Q: The target is a DUF1858 domain-containing protein: MTQKFTKDMTFAQALQTHPGVAGVLRSYNLGCIGCMGAQNESLEQGANAHGLNVEDILRDLNALA
The starting antibody Fv is: VH: QVQLVQSGAEVKKPGASVKVSCKASGYTPTYNSTNWVRQAPRQGLEWMGMIWPNAPLIRYAQKFKDRVTMTRDTSTSTVYMELSSLRSEDTAVYYCAREEFPDPDSYFHYWGQGTLVTVSS VL: DIVMTQTPLSLSVTPGQPASISCRSSESLLFLNGNNELYWYLHKPGQPPQLLIYLASKRASGVPDRFSGSGSGTDFTLKISRVEAEDVGVYYCMQGVQVPFTFGGGTKVEIK

Structure prediction before any mutation:
């Protein structure tokens, strides 16, 4: 099954998908528990909370494949 | 397993640019970043930025973002760091560094030998 | 940026005696996956930095077991159970939880 990252995935789901996900999240400052709130937020929710465009994050995550 | 070999020492004048290379040998996963760290004489270590070898992901420390450019050549497993508008305080040893596969959360197991850049005024 | 504060700035140790270095971060280093993203390096002149401890407490390959790391959140410690002559150098902590990655100011360890 080809894994694709989508805006509705949670951070927990994304982290389990590919070992490189942590690096991408870290580079957007989205990986700190104190900064993020909860692992069960969607990628879109986390992006919005940080004033980020989720599509930029998804582009980088999907390049890991 | 991974070896990082950097280009040789350079002497530059203020206002010039320098481009340092870092060639990796051994297995190099596409999700591992190459990081650049420098140390000026009698100073601590300073992270400059990171570049991913096969993804459009580059991050620069704010201090350097207007002067640094990181590029890659995936066919030769080489990354480059170019620092422009050099000043005397840019005199430093420049290191490339990488995570260890398969544990990308373990920064930084592999270091290049360092490249001394001297900016003489 | 996360500020990393090391203490002491220097440490003079009788060979064979223990040493302890503290690193405090301005923010939690706990990452979403449960890891504390704290790293310890030894930097000797003329050599690249050497990773000693990763993820706060894990010893890197080839590092003697006299080195140990502990701590979580914002307070971390590197211990050397018996300092040897080869342990002389400057020790740095680094956080890897978010960019820019930042280092502590360093702790110089020397033999007295």
């Amino acid at each position: 099954m080809t894994q694709k990252f989508t805006k509705d995935m949670t951070f927990a789901q994304a982290l389990q998908t590919h070992p490189g996900v942590a690096g991408v999240l870290r580079s957007y400052n989205l990986g700190c528990i104190g900064c993020m709130g909860a692992q069960n937020e969607s990628l879109e929710q986390g992006a919005n909370a940080h004033g980020l465009n989720v599509e930029d994050i998804l582009r980088d995550l999907n390049a890991l494949a | 397993q991974v070896q990082l070999v950097q280009s040789g020492a350079e002497v530059k004048k203020p206002g010039a640019s320098v481009k340092v290379s870092c060639k990796a040998s051994g297995y190099t996963p596409t999700y591992n970043s190459t990081n650049w760290v420098r140390q000026a004489p009698r100073q601590g270590l300073e992270w400059m930025g990171m570049i991913w070898p096969n993804a459009p992901l580059i991050r620069y420390a704010q201090k350097f973002k207007d002067r640094v450019t990181m590029t890659r050549d995936t066919s030769t497993s080489t990354v480059y760091m170019e620092l422009s508008s050099l000043r005397s305080e840019d005199t430093a040893v420049y290191y490339c560094a990488r995570e260890e596969f398969p544990d990308p959360d373990s920064y930084f197991h592999y270091w290049g030998q360092g490249t001394l850049v001297t900016v003489s005024s | 940026d996360i500020v990393m504060t090391q203490t002491p700035l220097s440490l003079s140790v009788t060979p064979g005696q223990p040493a302890s270095i503290s690193c405090r971060s301005s923010e939690s280093l706990l990452f979403l996956n449960g890891n504390n993203e704290l790293y310890w390096y030894l930097h000797k002149p003329g050599q690249p930095p050497q990773l000693l401890i990763y993820l706060a407490s894990k010893r890197a390959s080839g590092v003697p077991d006299r080195f140990s790391g502990s701590g979580s959140g914002t307070d971390f410690t590197l211990k050397i159970s018996r300092v040897e002559a080869e342990d002389v150098g400057v020790y740095y902590c680094m956080q890897g939880v978010q960019v820019p990655f930042t280092f502590g100011g360093g702790t110089k360890v020397e033999i007295k």

A: Every structure and binding effect here is a computed prediction, not a measurement. Numbering is sequential per chain; H: and L: mark the binder's heavy and light chains, and target residues are unprefixed.

Q: H:Pro104 touches Pro19, while H:Asp105, L:Phe31 and L:Gly96 meet Arg26. How would binding shift with H:P104D/H:D105A/L:F31N/L:G96M?

A: It would likely weaken. The replacements make little or no contact. Lost packing probably outweighs Arg26's new bonds to H:Glu99 and H:Ser106.

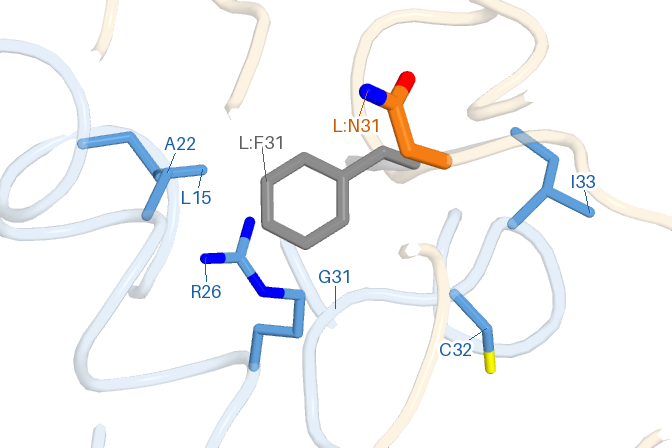
L:F31N, old side chain gray and new orange, with the target's Ala22, Arg26 and Gly31 in blue. Here and below, any dashes link polar atoms that lie close in one sampled model; the text follows the consensus of the predictions, so the two can differ.

Q: H:Asp105 salt-bridges Arg26; L:Val99 contacts Ser27 and Asn29. Should we expect improvement from H:D105I/L:V99S?

A: No, expect a decline. No reliable pose emerges, so contacts cannot explain it.

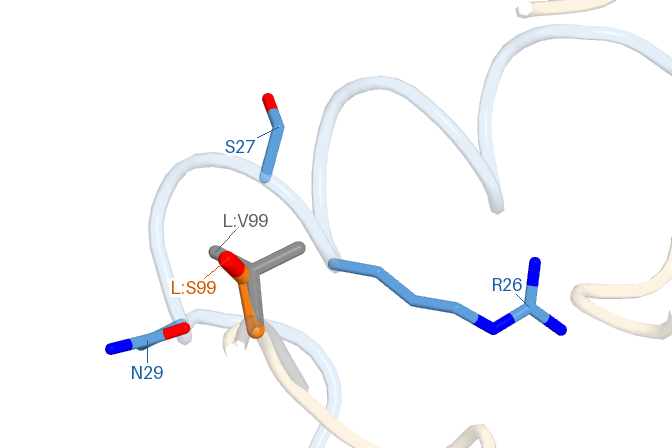
L:V99S beside Arg26, Ser27 and Asn29.

Q: L:Asn33 grazes Gln39, and L:Gly96's backbone hydrogen-bonds Arg26. Say we make L:N33D/L:G96A: gain, loss or no real change?

A: A predicted gain, making this the template. Both contacts persist, while H:Trp52 adds packing against Ser27 and L:Glu37 against Arg26. Alanine may steady the loop without crowding it, though neither mutation is tested alone.

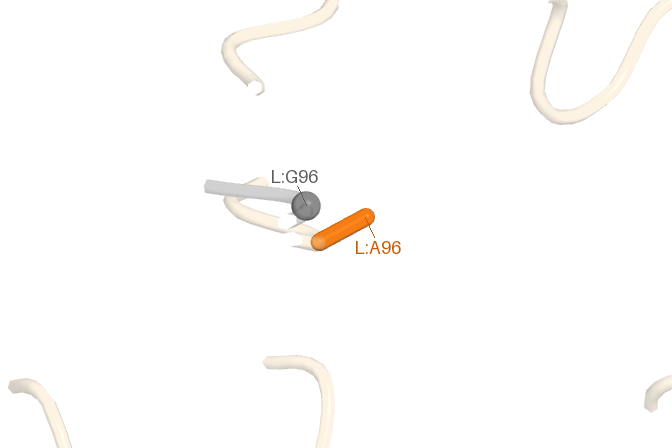
L:G96A, with no target residue near enough to draw.

Q: H:Leu57 touches Val24 and Asp60, H:Pro104 meets Pro19, L:Leu30 holds Ile33, and L:Ala96 bonds to Arg26. What would H:L57N/H:P104M/L:L30Y/L:A96W do to binding?

A: Probably weaken it. H:Asn57 hydrogen-bonds Ser27, but L:Tyr30 loses both packing and a backbone bond with Ile33, and H:Asp105's salt bridge breaks. The bulkier residues may fit poorly.

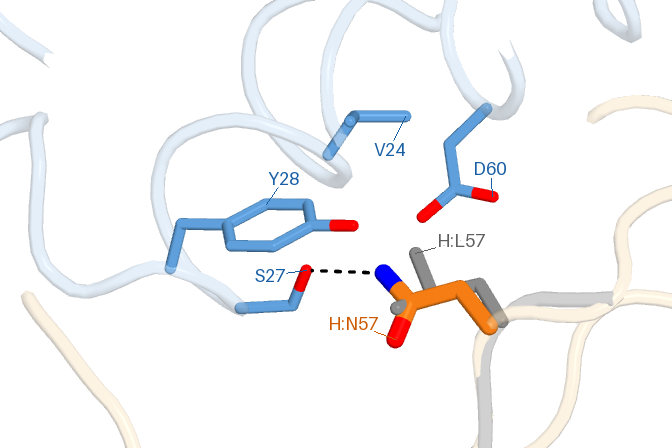
H:L57N among Val24, Ser27 and Asp60.

Q: H:Pro56 touches the target's Arg59, H:Asp103 has no steady partner, and H:Tyr107 and L:Glu37 bond to Arg26. Would H:P56D/H:D103E/H:Y107R/L:E37Y help?

A: No, expect a steep decline. L:Tyr37 hydrogen-bonds and packs against Arg26, but a negative charge is gone and H:Arg107 sits close to Arg26, suggesting repulsion.

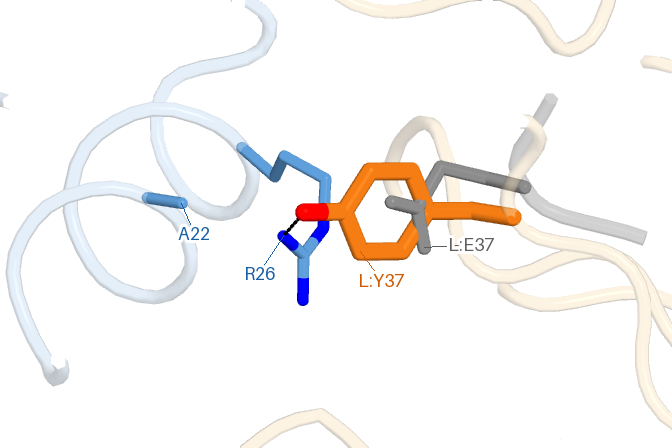
L:E37Y beside Ala22 and Arg26.

Q: H:Asn54 skims Ala63, and H:Pro104 rests on Pro19. Gain, loss or neither from H:N54L/H:P104G?

A: A predicted loss. H:Leu54 adds little, H:Gly104 leaves Pro19, and H:Asp105's salt bridge disappears, perhaps because glycine loosens the loop.

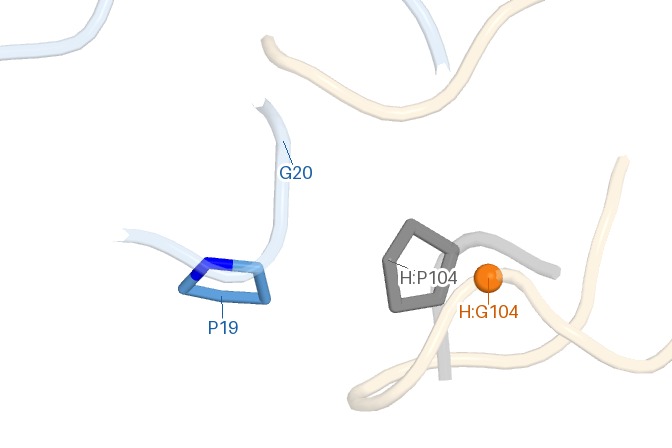
H:P104G near Pro19 and Gly20.

Q: H:Tyr31 covers His18, Pro19 and Gly20; H:Arg59 holds Ser27 and Tyr28; H:Pro102 and L:Ser28 lack steady contacts. How would binding respond to H:Y31L/H:R59Y/H:P102E/L:S28D?

A: It would likely weaken greatly. H:Leu31 misses Gly20, and H:Tyr59 bonds to Asp60 but releases Tyr28 and Ser27's backbone. Either loss could contribute.

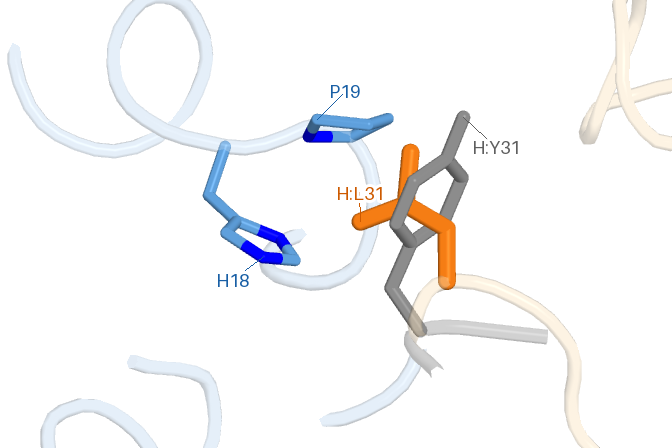
H:Y31L near His18 and Pro19, with the old binder overlaid on the new pose.

Q: H:Arg59 bonds to Ser27, H:Tyr107 to Arg26 and L:Leu30 to Ile33; L:Phe31 nestles among Leu15, Ala22, Arg26 and Gly31. Should H:R59L/H:Y107N/L:L30M/L:F31S improve things?

A: No, expect a large decline. The pose is too uncertain to show why.

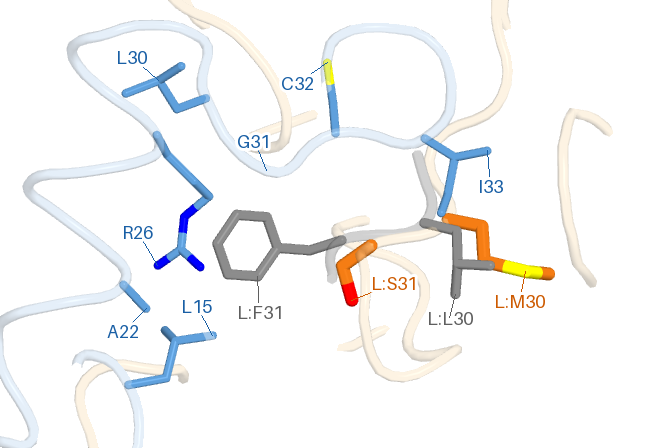
L:F31S/L:L30M near Ala22, Arg26 and Ile33, with the variant overlaid on the template's pose.

Q: Say we try H:R59S/H:P102D, replacing that partner of Ser27 and Tyr28, plus the unengaged proline. Gain, loss or no change?

A: A modelled loss. H:Asp102 finds no partner, and H:Ser59 only brushes Ser27, probably too short to reproduce arginine's contacts.

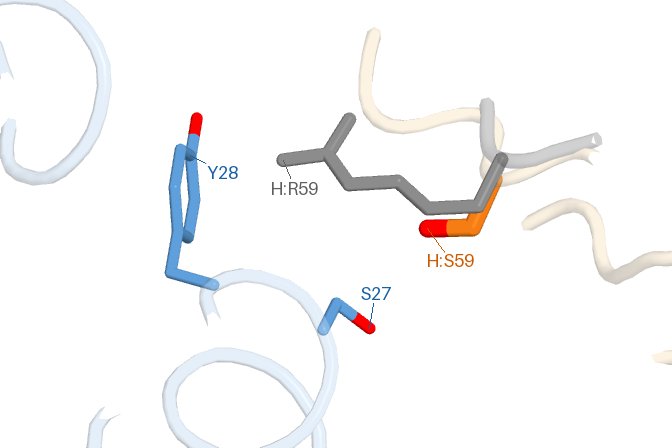
H:R59S beside Ser27 and Tyr28.

Q: H:Leu57 lies against Val24 and Asp60, and L:Val99 contacts Ser27 and Asn29. How would H:L57R/L:V99K shift binding?

A: It would likely fall sharply. Both replacements keep those contacts, but H:Trp52 leaves Gly23 and H:Arg59 trades Ser27's backbone for bonds to Tyr28 and Asp60. Long, charged side chains may unsettle their neighbours.

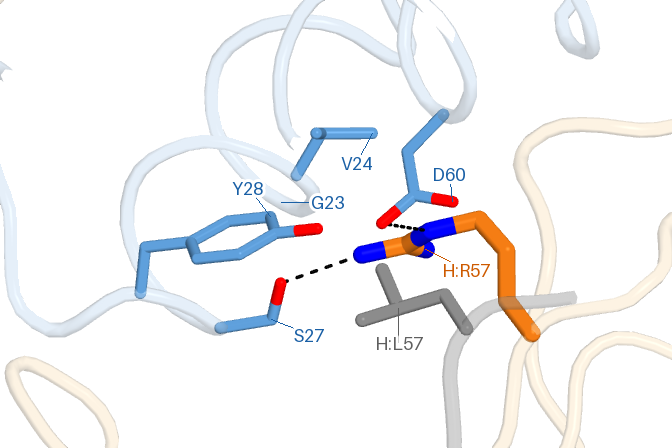
H:L57R among Val24, Tyr28 and Asp60.

Q: H:Trp52 spans Gly23, Val24 and Ser27, and H:Pro104 meets Pro19. Can we expect improvement from H:W52F/H:P104L?

A: No, a decline is predicted. H:Leu104 retains Pro19, but H:Phe52 only grazes Gly23 and Val24, suggesting the smaller ring covers this helix poorly.

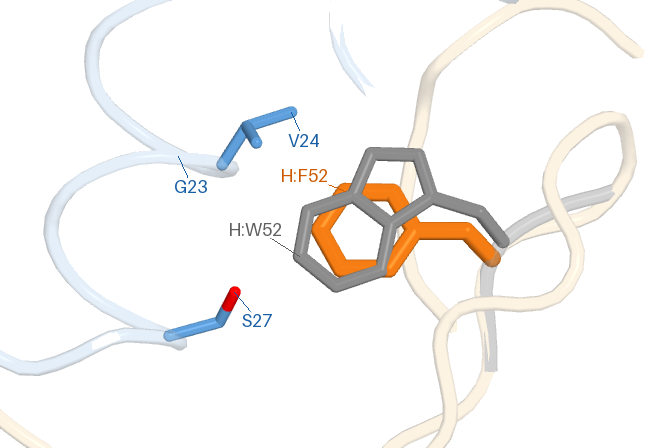
H:W52F beside Gly23, Val24 and Ser27.

Q: L:Phe31 contacts Leu15, Ala22, Arg26 and Gly31; L:Gln98 touches Asn29. Is L:F31D/L:Q98S a gain, a loss or neither?

A: A large predicted loss. L:Ser98 keeps Asn29, whereas L:Asp31 scarcely reaches Gly31 and Cys32. A small, charged group seems ill suited to this largely nonpolar patch.

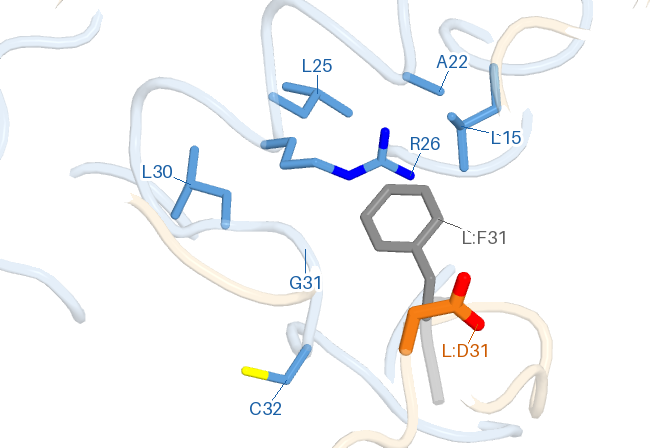
L:F31D among Leu15, Ala22, Arg26 and Gly31.

Q: H:Tyr31 covers His18 through Gly20, H:Asp105 pairs with Arg26, and L:Gln98 and L:Val99 meet Asn29. How would binding change with H:Y31H/H:D105Q/L:Q98W/L:V99T?

A: It would probably weaken markedly. L:Trp98 adds packing, but H:His31 loses Gly20, H:Gln105 the salt bridge and L:Thr99 the Asn29 bond, which together may cost more.

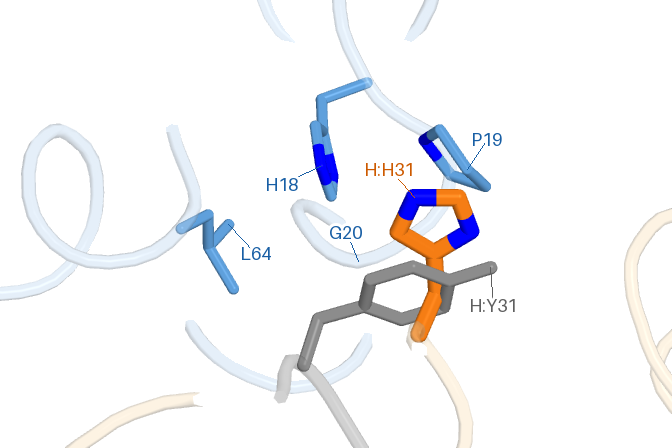
H:Y31H near His18, Pro19 and Gly20.

Q: H:Ala55 hardly reaches Asp60 and Ala63; L:Leu32 contacts Phe11, Gly31, Met36 and Gln39. Should H:A55I/L:L32I improve the binder?

A: Yes, improvement is expected, and this becomes the template. H:Ile55 packs against Ala63, while L:Ile32 swaps Met36 for Ala38 and keeps its backbone bonds to Gly31 and Gln39. Better hydrophobic fit may explain the pair's effect.

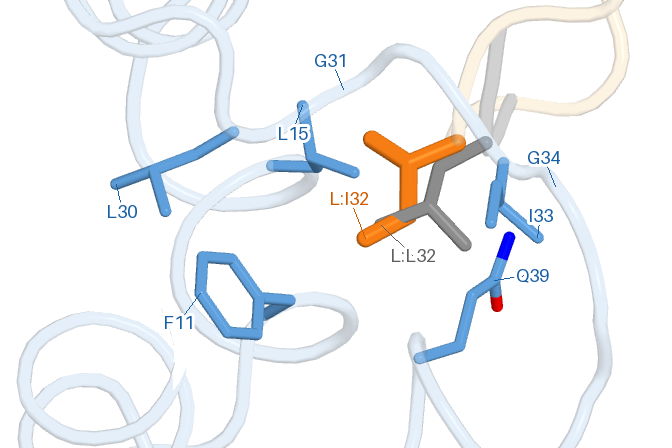
L:L32I among Phe11, Gly31 and Gln39.

Q: H:Tyr107 hydrogen-bonds and flanks Arg26, and L:Val99 rests on Ser27. Gain, loss or no real change with H:Y107A/L:V99S?

A: A computed loss. Those contacts vanish, along with H:Asp105's salt bridge, though the backbone bond to Asn29 survives. The replacements probably leave the helix less covered.

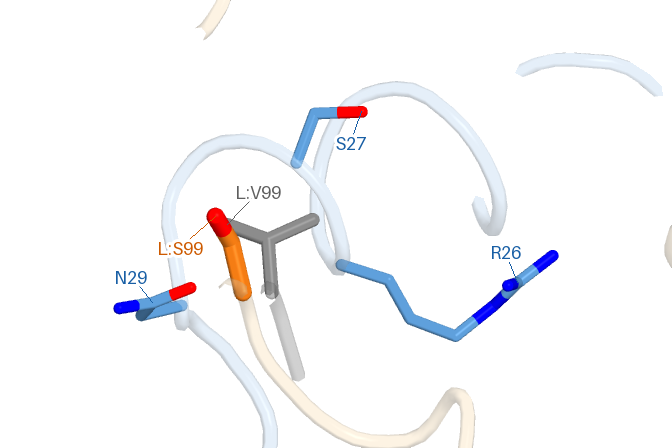
L:V99S near Arg26, Ser27 and Asn29.

Q: H:Asp103 lacks a steady contact, while H:Tyr107, L:Glu37 and L:Phe101 surround Arg26. How would binding shift with H:D103G/H:Y107R/L:E37Y/L:F101Y?

A: It would probably strengthen, giving a new template. Arg26 loses its salt bridges to L:Glu37 and H:Asp105, but packs against L:Tyr37 and hydrogen-bonds L:Tyr101. Unlike in round five, which also includes H:Y107R/L:E37Y, H:Arg107 makes no steady target contact. H:Gly103 may let the loop rearrange, though its role is not isolated.

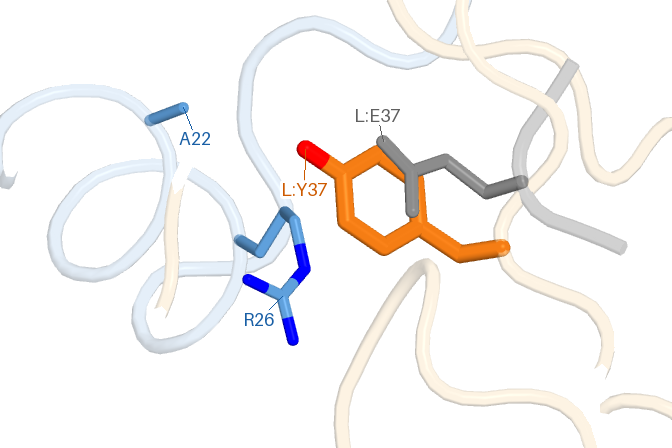
L:E37Y near Ala22 and Arg26.

Q: Which design is best overall?

A: This one, predicted to bind far better than the start, with a confident interface. It carries H:A55I/H:D103G/H:Y107R and L:L32I/L:N33D/L:E37Y/L:G96A/L:F101Y: VH: QVQLVQSGAEVKKPGASVKVSCKASGYTPTYNSTNWVRQAPRQGLEWMGMIWPNIPLIRYAQKFKDRVTMTRDTSTSTVYMELSSLRSEDTAVYYCAREEFPGPDSRFHYWGQGTLVTVSS VL: DIVMTQTPLSLSVTPGQPASISCRSSESLLFIDGNNYLYWYLHKPGQPPQLLIYLASKRASGVPDRFSGSGSGTDFTLKISRVEAEDVGVYYCMQAVQVPYTFGGGTKVEIK

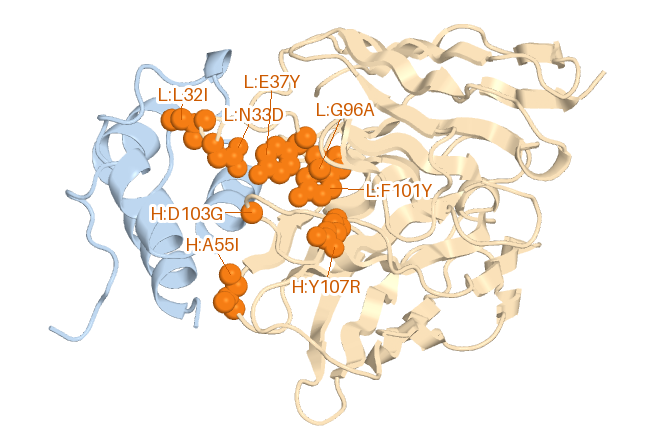
The final complex, target pale blue and binder pale orange, with mutated side chains as orange spheres.

Q: What does this target want from a binder?

A: The predictions favor enclosing Arg26 with aromatics (L:Phe31, L:Tyr37, L:Tyr101), an acid (H:Glu99) and backbone hydrogen bonds (H:Pro102, L:Ala96). From His18 to Val24, they favor the large rings of H:Tyr31 and H:Trp52, plus the rigid H:Pro104. The long H:Arg59 reaches Ser27 and Tyr28.

Aliphatic residues fill out the interface: H:Ile55 on Ala63 and Leu64, H:Leu57 on Val24, L:Val99 on Ser27, L:Leu30 on Ile33 and L:Ile32 on Phe11.

The predictions disfavor small polar replacements for L:Phe31, positive charges replacing H:Leu57 and L:Val99, and a positive charge close to Arg26. Since every round combines mutations, these preferences are inferences, and the same mutation can fare differently in different company.